# Minibinder substitutions against a Sulfolobaceae PIN domain-containing protein

The target was a PIN domain-containing protein from Sulfolobaceae.

Target sequence: MEKKLLDHSELMVDTSLLLPFLGIKVRGVDENLLEGKNVYYPSLMLVELIAVVIKEARKLGLGLIPQDAIKGLSYINHTVNLVPMEELDLNLVYDIISKGWNDIFDAILYSSHNFTKIPLVTLDRAFYEFLKANRFDTSGIILITR

Starting binder sequence: QSLEELRKTAFQAYMNYLLAVRLHADDDDDDDDAGVIKATADALWQAAYSAIIAFQKEKRRQQ

Co-folded model of the target and the binder:
Amino acid sequence: MEKKLLDHSELMVDTSLLLPFLGIKVRGVDENLLEGKNVYYPSLMLVELIAVVIKEARKLGLGLIPQDAIKGLSYINHTVNLVPMEELDLNLVYDIISKGWNDIFDAILYSSHNFTKIPLVTLDRAFYEFLKANRFDTSGIILITR
Amino acid sequence: QSLEELRKTAFQAYMNYLLAVRLHADDDDDDDDAGVIKATADALWQAAYSAIIAFQKEKRRQQ
């Protein structure tokens, strides 16, 4: 919960933790969880944020992307530390996929965490348990329970 | 101002904007305050944008 984050000034976050900045509510995520933190996110995963915004707009029947989503993308692009592709171990991504986890964005996220050694905050228990079961290092992962 | 302080300012200014947008979304569709609420959100976005740019300028200067 919020206490798990008190000892960390730098955090890598999954996509769910950024969605509220785009005006998309996520159960169990409060924007204030990241207050005072230097936030990191893989640059390759910006396309996932855009895809979620589009999917949400279609779900709601909107004619245009909401301004708060566009402004939120601008905020993230300019204030979050975007981890470049060069700080990604593609062999680790391939290892995760090869062991049966098919979400490439999750594999990219873990690989960026492993490369940078920045603690990773996630709500994804299934991915965390998959990583543990396959003997990937999970010691730097902070799992937020709902 | 340090880079850390500029980041915190940008975060808080953007959070103030988000709160204003959420309050506006909850309003009744025939209230007299819609123009004031929109003007408030617009002003908060301008403050957030200024803080974001200030952070970006200092970040580039330190690189």
């Amino acid at each position: 919960m919020e206490k798990k984050l008190l000892d960390h000034s730098e955090l890598m976050v999954d996509t769910s933790l950024l969605l509220p900045f785009l005006g998309i509510k996520v159960r169990g995520v409060d924007e204030n969880l990241l207050e005072g933190k230097n936030v990191y996110y893989p640059s390759l995963m910006l396309v996932e944020l855009i895809a979620v915004v589009i999917k949400e707009a279609r779900k709601l029947g909107l004619g245009l992307i909401p301004q708060d989503a566009i402004k939120g993308l601008s905020y993230i692009n300019h204030t979050v530390n975007l981890v470049p592709m060069e700080e990604l171990d593609l062999n680790l991504v391939y290892d995760i996929i090869s062991k049966g986890w098919n979400d490439i964005f999750d594999a990219i996220l873990y690989s960026s965490h492993n490369f940078t050694k920045i603690p990773l905050v996630t709500l994804d228990r299934a991915f965390y348990e998959f990583l543990k079961a396959n003997r990937f290092d999970t010691s730097g992962i902070i799992l937020i329970t709902r | 101002q340090s880079l850390e302080e500029l980041r915190k300012t940008a975060f808080q200014a953007y959070m103030n904007y988000l709160l204003a947008v959420r309050l506006h979304a909850d309003d009744d569709d025939d209230d007299d305050d819609a123009g004031v609420i929109k003007a408030t959100a617009d002003a908060l976005w301008q403050a957030a944008y200024s803080a974001i740019i200030a952070f970006q300028k200092e970040k580039r200067r330190q690189q």

All structures and binding changes described here were predicted by a computational model, not observed in experiments.

Step 1. The binder substitutions I53H and Q56F were made in helix 2. Ile53 had no stable contact, while Gln56 lay against target His78 and hydrogen-bonded to its backbone. The pair was predicted to strengthen binding and became the baseline. Both new rings rested on target His78, suggesting that added packing outweighed the lost hydrogen bond, though neither change was tested alone.

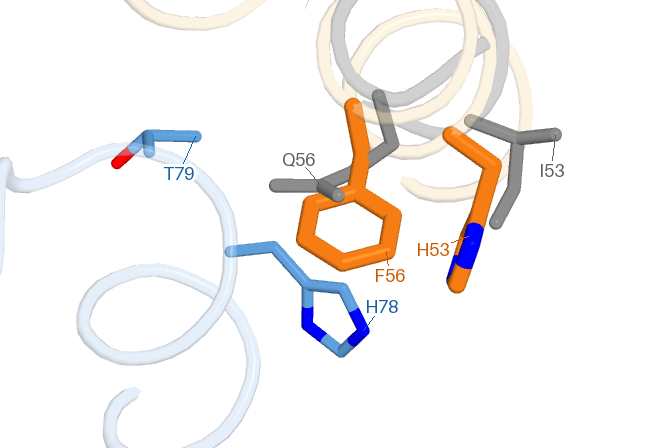
Q56F and I53H are shown near target His78 and Thr79, with old side chains gray, new ones orange and target residues blue. Each close-up shows one of several predicted models, with close polar atoms joined by dashes; the discussion ignores those that don't recur across predictions.

Step 2. F11Y altered a helix 1 ring that sat against target Phe21, Leu34 and Glu35, and F56L replaced one touching target His78. Computed binding went down sharply, and the baseline stayed. Tyr11 hydrogen-bonded to the backbone of target Glu31 but left Leu34, while Leu56 still touched His78. Binder Arg7 changed partners, and His53 and Lys59 lost their contacts with target His78 and Asn81. The extra hydroxyl may have suited the hydrophobic patch poorly, or leucine may have packed less well than a ring.

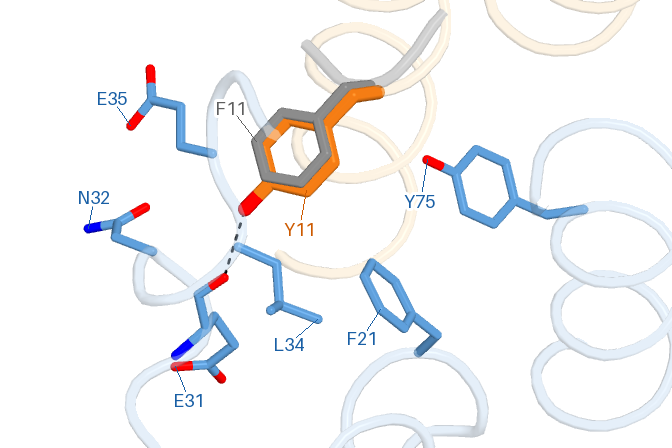
F11Y is shown among target Phe21, Glu31, Leu34 and Glu35.

Step 3. R7A and Y14Q both fell in helix 1. Arg7 had touched and hydrogen-bonded to target Asn38. Tyr14 had nestled among target Phe21, Gly72 and Tyr75, hydrogen-bonding to the backbones of the first two. The pair was predicted to be very damaging and was dropped. The model could not place the binder reliably, plausibly because two anchors on the same helix had been removed together.

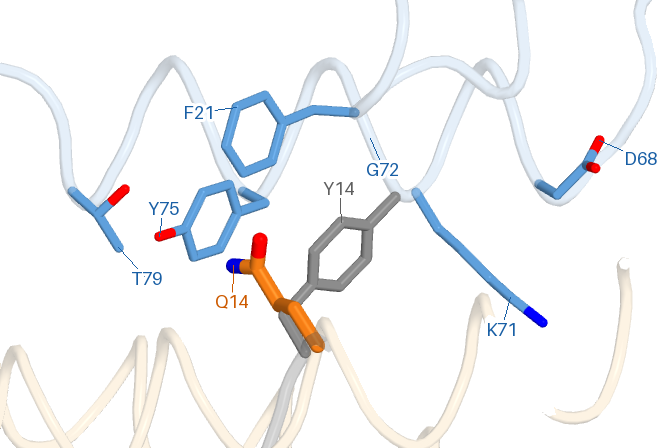
Y14Q is overlaid on the baseline pose near target Phe21, Gly72 and Tyr75.

Step 4. In helix 2, W45Q replaced a ring lying against target Lys71, and I52H replaced a side chain touching target Tyr75, His78 and Thr79. Together they were predicted to impair binding severely and were not kept. No dependable bound arrangement emerged. Glutamine offers much less nonpolar surface than tryptophan, and histidine may have fitted poorly in place of isoleucine, so either could have contributed.

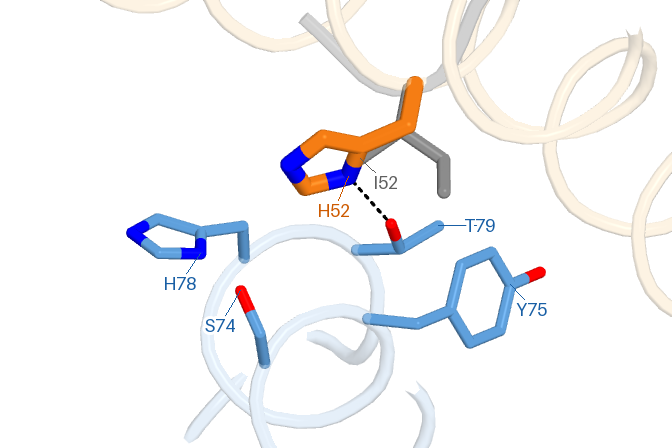
I52H is shown beside target Tyr75, His78 and Thr79.

Step 5. F11N, F56Y and K59V came together. Phe11 had contacted target Phe21, Leu34 and Glu35, Phe56 had met target His78, and Lys59 had hydrogen-bonded to target Asn81. Computed binding fell far below the baseline. Asn11 traded the ring's packing for a hydrogen bond to target Tyr75, Tyr56 stayed on His78, and Val59 found no lasting partner. Binder Arg7 switched toward target Thr79 and Asn81, and Tyr14 lost its bond to target Gly72. As in step 2, new hydrogen bonds apparently failed to compensate for disturbed packing.

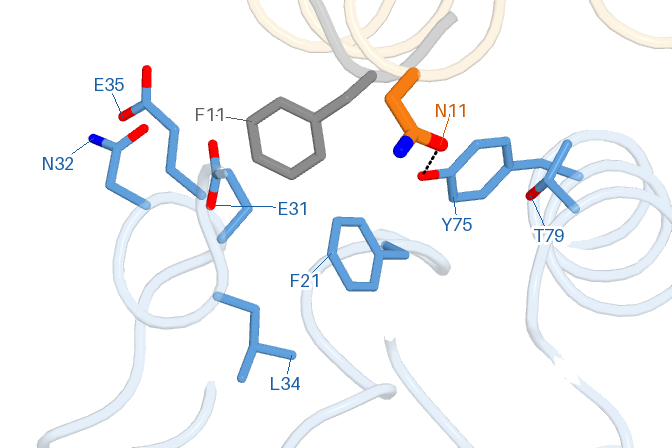
F11N is shown with target Phe21, Leu34, Glu35 and Tyr75.

Step 6. Y14F removed the hydroxyl that bonded to the backbones of target Phe21 and Gly72, while W45Q removed the ring beside target Lys71. This was predicted to weaken binding greatly, leaving the baseline in place. The binder's position became uncertain. Phenylalanine cannot make those hydrogen bonds, which was a plausible cause, but W45Q had also been part of the loss in step 4.

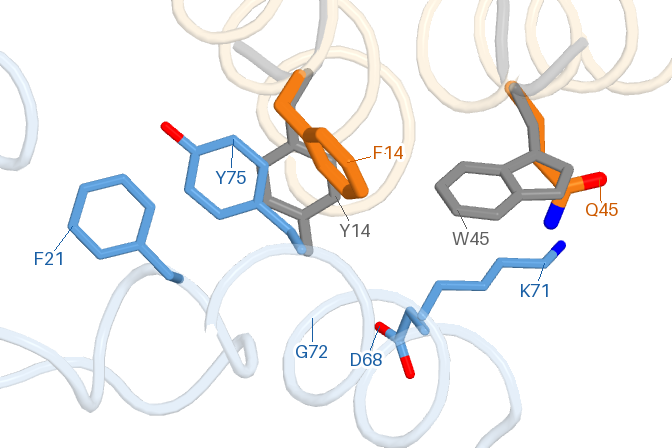
Y14F and W45Q are overlaid on the baseline pose near target Phe21, Lys71 and Gly72.

Step 7. R7S shortened the side chain reaching target Asn38, and V21H, farther along helix 1, enlarged one touching target Asp68. The combination was predicted to be very harmful and was discarded. With no trustworthy complex, the contacts offered no explanation. Serine may have been too short to reach its partner, or histidine too bulky for its site.

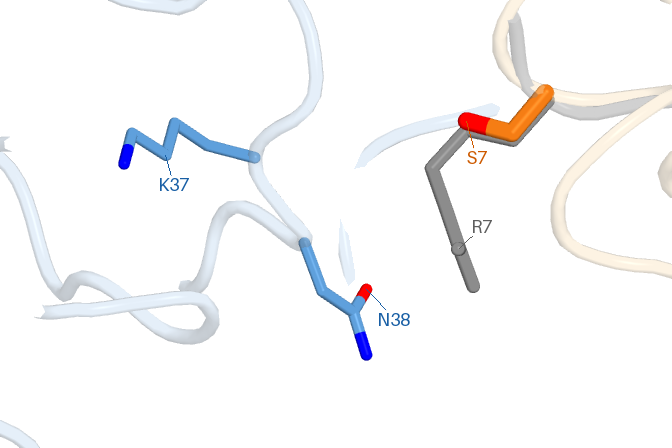
R7S is overlaid on the baseline pose beside target Lys37 and Asn38.

Step 8. Y14N, R22K and W45Y changed, respectively, the ring among target Phe21, Gly72 and Tyr75, the salt bridge to target Glu31, and the ring on target Lys71. Computed binding dropped steeply, so none was retained. The model settled on no clear binding mode. R22K kept the charge and W45Y kept an aromatic ring, making the small, polar Asn14 the chemically likeliest cause, though it was not isolated.

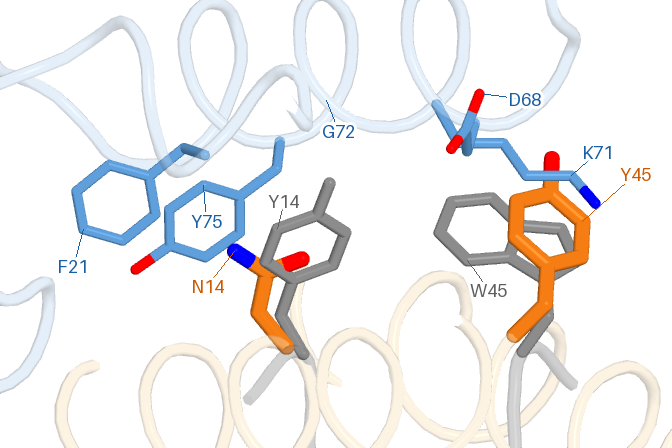
Y14N and W45Y are overlaid on the baseline pose near target Phe21, Lys71 and Tyr75.

Step 9. I52S, F55Y and K59R all lay in helix 2. Ile52 had touched target Tyr75, His78 and Thr79, Phe55 had rested on Thr79, and Lys59 had bonded to target Asn81. The set was predicted to improve binding and became the baseline. Ser52 stayed against Tyr75 and His78 and added a hydrogen bond to His78, Tyr55 remained on Thr79, and Arg59 bonded to the backbones of His78 and Thr79. Elsewhere, binder Tyr17 gained a hydrogen bond to target Asp68, and Tyr49 met target His78. This end of a target helix probably suited hydrogen-bond donors, since helix ends expose unpaired backbone carbonyls.

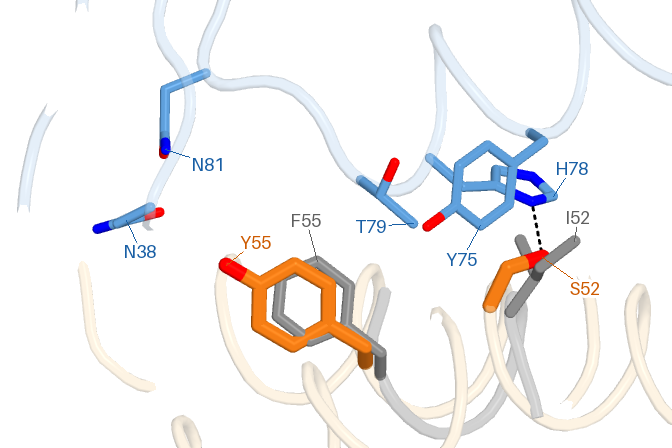
I52S and F55Y are shown with target Tyr75, His78 and Thr79.

Step 10. R7K, D27V and H53I were combined. Arg7 had lain along target Lys37 and Asn38, the binder's loop residue Asp27 had no regular partner, and His53 had touched target His78. They were predicted to be tolerated, with no clear gain, and the baseline was unchanged. Lys7 hydrogen-bonded to target Asn38 and the Gly36 backbone, and Ile53 kept the His78 contact. The new bonds may have offset the loss of three contacts, from binder Phe11, Tyr17 and Tyr49 to target Leu34, Asp68 and His78.

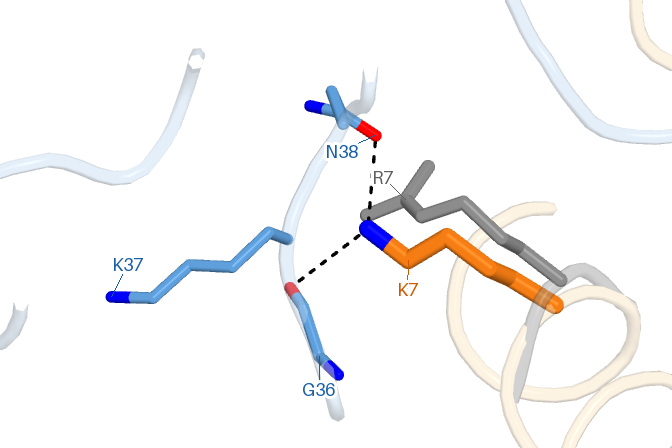
R7K is shown beside target Gly36, Lys37 and Asn38.

Step 11. R7K was next paired with Y17R and A20F in helix 1. Arg7 had touched target Lys37 and Asn38, Tyr17 had bonded to target Asp68, and Ala20 had no persistent contact. Computed binding went down heavily, and the set was dropped. Lys7 bonded as in step 10, and Phe20 stayed free. Arg17 formed a salt bridge with Asp68 but also pressed against the positive target Lys71, while binder Phe11, Met15 and Val21 each lost a contact. Repulsion between like charges may have outweighed the salt bridge.

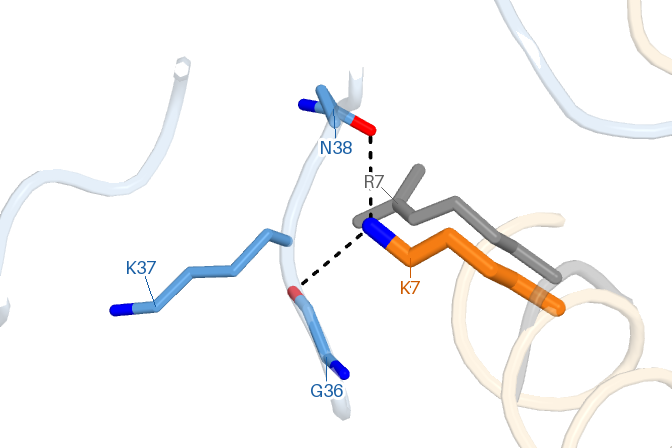
R7K is drawn with target Gly36, Lys37 and Asn38.

Step 12. M15T shortened a helix 1 side chain lying on target Phe21 and Glu31, and Y17R again replaced the tyrosine bonded to target Asp68. The pair was predicted to impair binding greatly and was set aside. The complex was too uncertain for its contacts to be read. Suspicion fell on Arg17, shared with step 11, although this step alone could not clear Thr15.

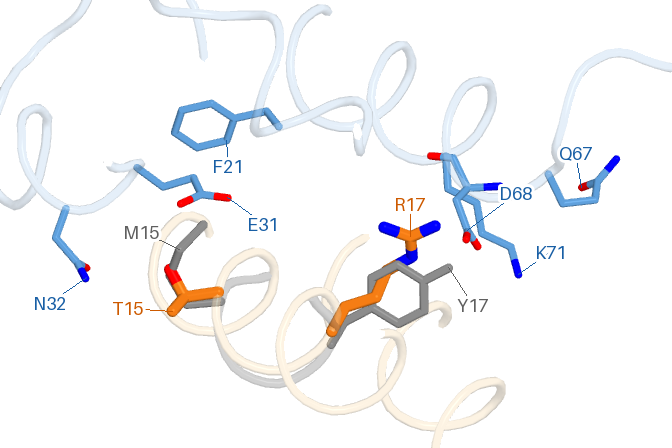
Y17R and M15T are overlaid on the baseline pose near target Phe21, Glu31, Asp68 and Lys71.

Step 13. Helix 1 received R7M, A10S and L18R. Arg7 had contacted target Lys37 and Asn38, Ala10 had grazed target Tyr75 and Thr79, and Leu18 had brushed target Pro20, Phe21 and Glu31. Computed binding stayed about level, so the baseline stood. Met7 lay along target Gly36, Lys37 and Asn38, while Ser10 and Arg18 made only glancing contacts. This suggested that reach mattered more than charge at position 7.

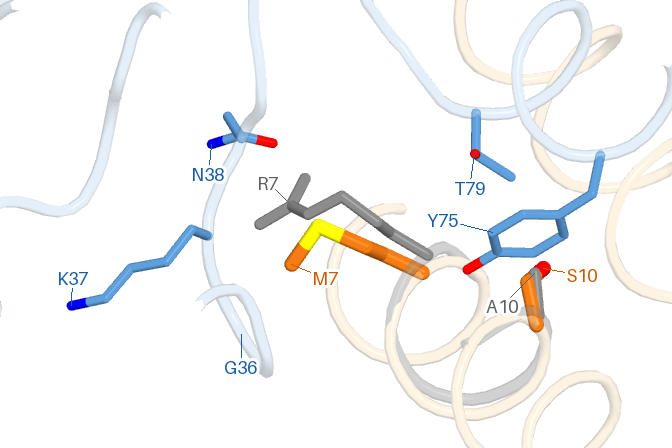
R7M and A10S are shown with target Gly36, Lys37, Asn38, Tyr75 and Thr79.

Step 14. R7N replaced the arginine along target Lys37 and Asn38, and W45Y replaced the tryptophan on target Lys71. These substitutions were predicted to be highly damaging and were not carried forward. Asn7 hydrogen-bonded to the Lys37 backbone but lost the packing, while Tyr45 still touched Lys71. Both side chains were smaller, so reduced surface coverage at either site could have been responsible.

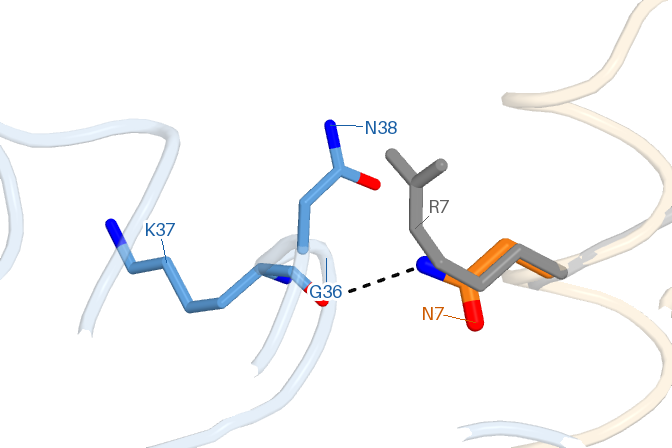
R7N is shown beside target Gly36, Lys37 and Asn38.

Step 15. R22A, Y55F and R60Q were made together. Arg22 had formed the salt bridge with target Glu31, Tyr55 had rested on target Thr79, and Arg60 in helix 2 had no consistent contact. Computed binding went down by a wide margin, and the baseline remained. The binder could not be positioned with confidence. Losing the salt bridge seemed the simplest explanation, since Phe55 had packed against Thr79 in earlier designs, but the three effects were not separated.

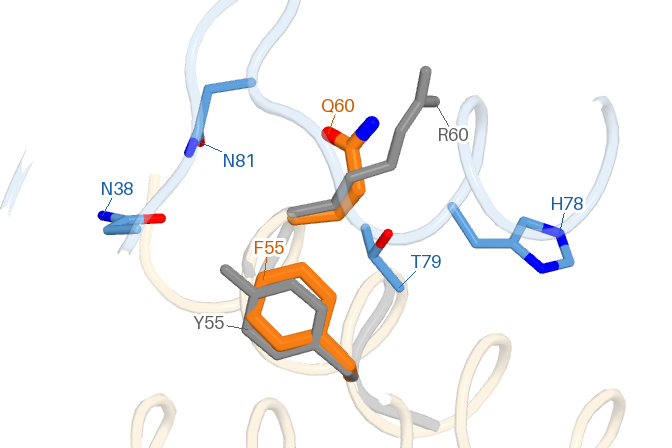
Y55F and R60Q are overlaid on the baseline pose near target His78, Thr79 and Asn81.

Step 16. R7K was combined with Y14F. Arg7 had touched target Lys37 and Asn38, while Tyr14 had sat among target Phe21, Gly72 and Tyr75 and bonded to the Phe21 backbone. The pair was predicted to weaken binding severely and was rejected. No reliable complex was obtained. Because Lys7 had been tolerated in step 10, the result pointed to the Tyr14 hydroxyl, whose removal may have left a covered backbone group without a partner.

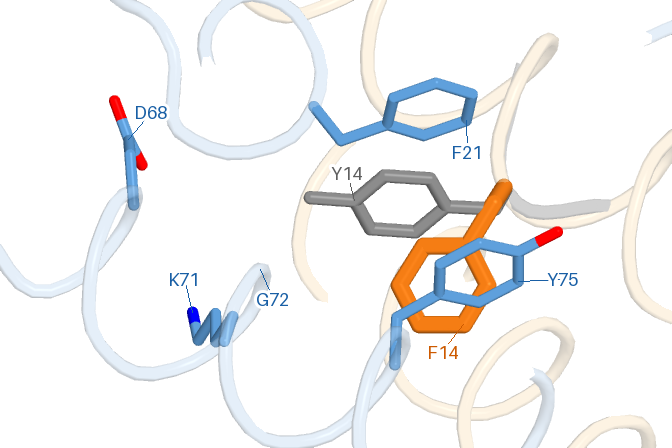
Y14F is overlaid on the baseline pose near target Phe21, Gly72 and Tyr75.

Step 17. M15T and A20F were brought together. Met15 had lain on target Phe21 and Glu31, and Ala20 had no settled contact. The pair was predicted to be advantageous and became the baseline. Thr15 only skimmed Glu31, and Phe20 had no steady partner. Binder Tyr17 gained a hydrogen bond to target Lys71, while Val21 left target Asp68. The new residues' own contacts did not explain the gain, which may have been indirect. The result also further implicated Y17R in steps 11 and 12.

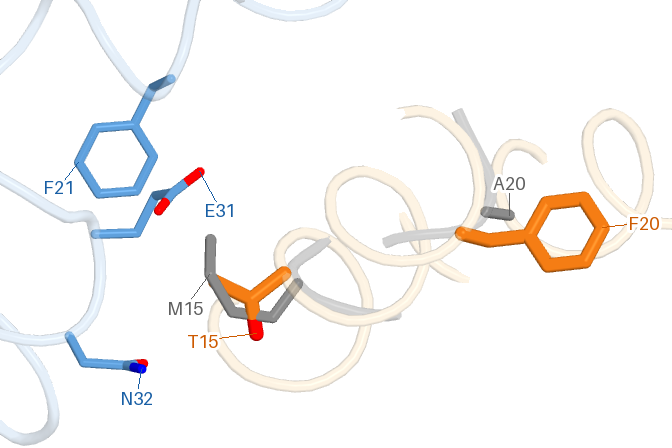
M15T and A20F are shown with target Phe21, Glu31 and Asn32.

Step 18. R7H, Y14W and R59T each replaced a hydrogen-bonding residue. Arg7 had bonded to the backbone of target Lys37, Tyr14 to those of target Phe21 and Gly72, and Arg59 to target Asn81 and the Thr79 backbone. The set was predicted to be very harmful and was not adopted. The binding mode was left unresolved. Tryptophan probably could not reproduce tyrosine's hydrogen-bond geometry, and His7 and Thr59 may have lacked reach.

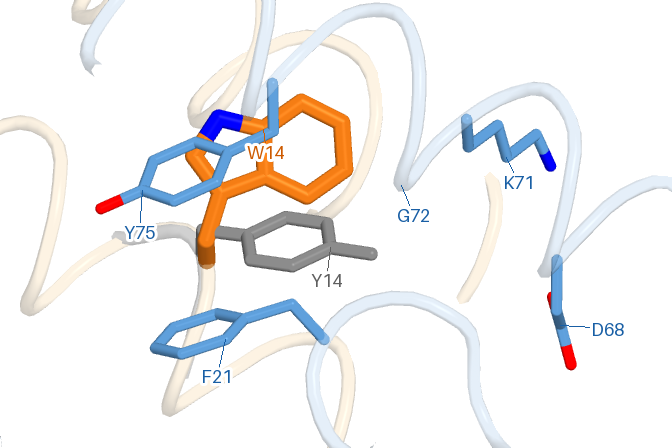
Y14W is overlaid on the baseline pose near target Phe21, Gly72 and Tyr75.

The best design was the baseline from step 17, carrying M15T, A20F, I52S, I53H, F55Y, Q56F and K59R. It was predicted to bind far more strongly than the starting design, with a confidently modelled interface.

Final binder sequence: QSLEELRKTAFQAYTNYLLFVRLHADDDDDDDDAGVIKATADALWQAAYSASHAYFKERRRQQ

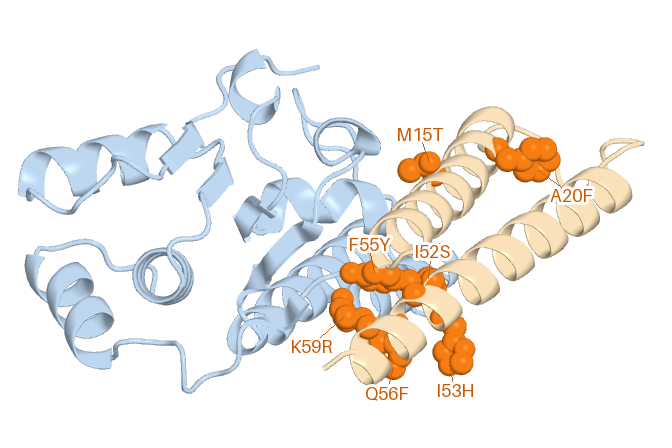
The final complex is shown with the target pale blue, the binder pale orange and side chains that differ from the start as orange spheres.

On binder helix 1, the predictions favored phenylalanine at position 11 against target Phe21 and Leu34, and tyrosine at 14 for both ring packing and backbone hydrogen bonds. They also favored a long side chain at 7 (arginine, lysine or methionine) along target Lys37 and Asn38, a neutral tyrosine at 17 between target Asp68 and Lys71, and arginine at 22 opposite target Glu31. On helix 2, they favored Trp45 on target Lys71 and rings at 49, 55 and 56 around target His78 and Thr79, with hydrogen bonds from Ser52 and Arg59. Position 53 accepted histidine or isoleucine.

Because substitutions always came in groups, these preferences were inferences. Within that limit, the predictions argued against replacing binder Phe11, Tyr14 or Trp45, shortening residue 7, giving up the Arg22 salt bridge, or putting a positive charge at 17 beside target Lys71.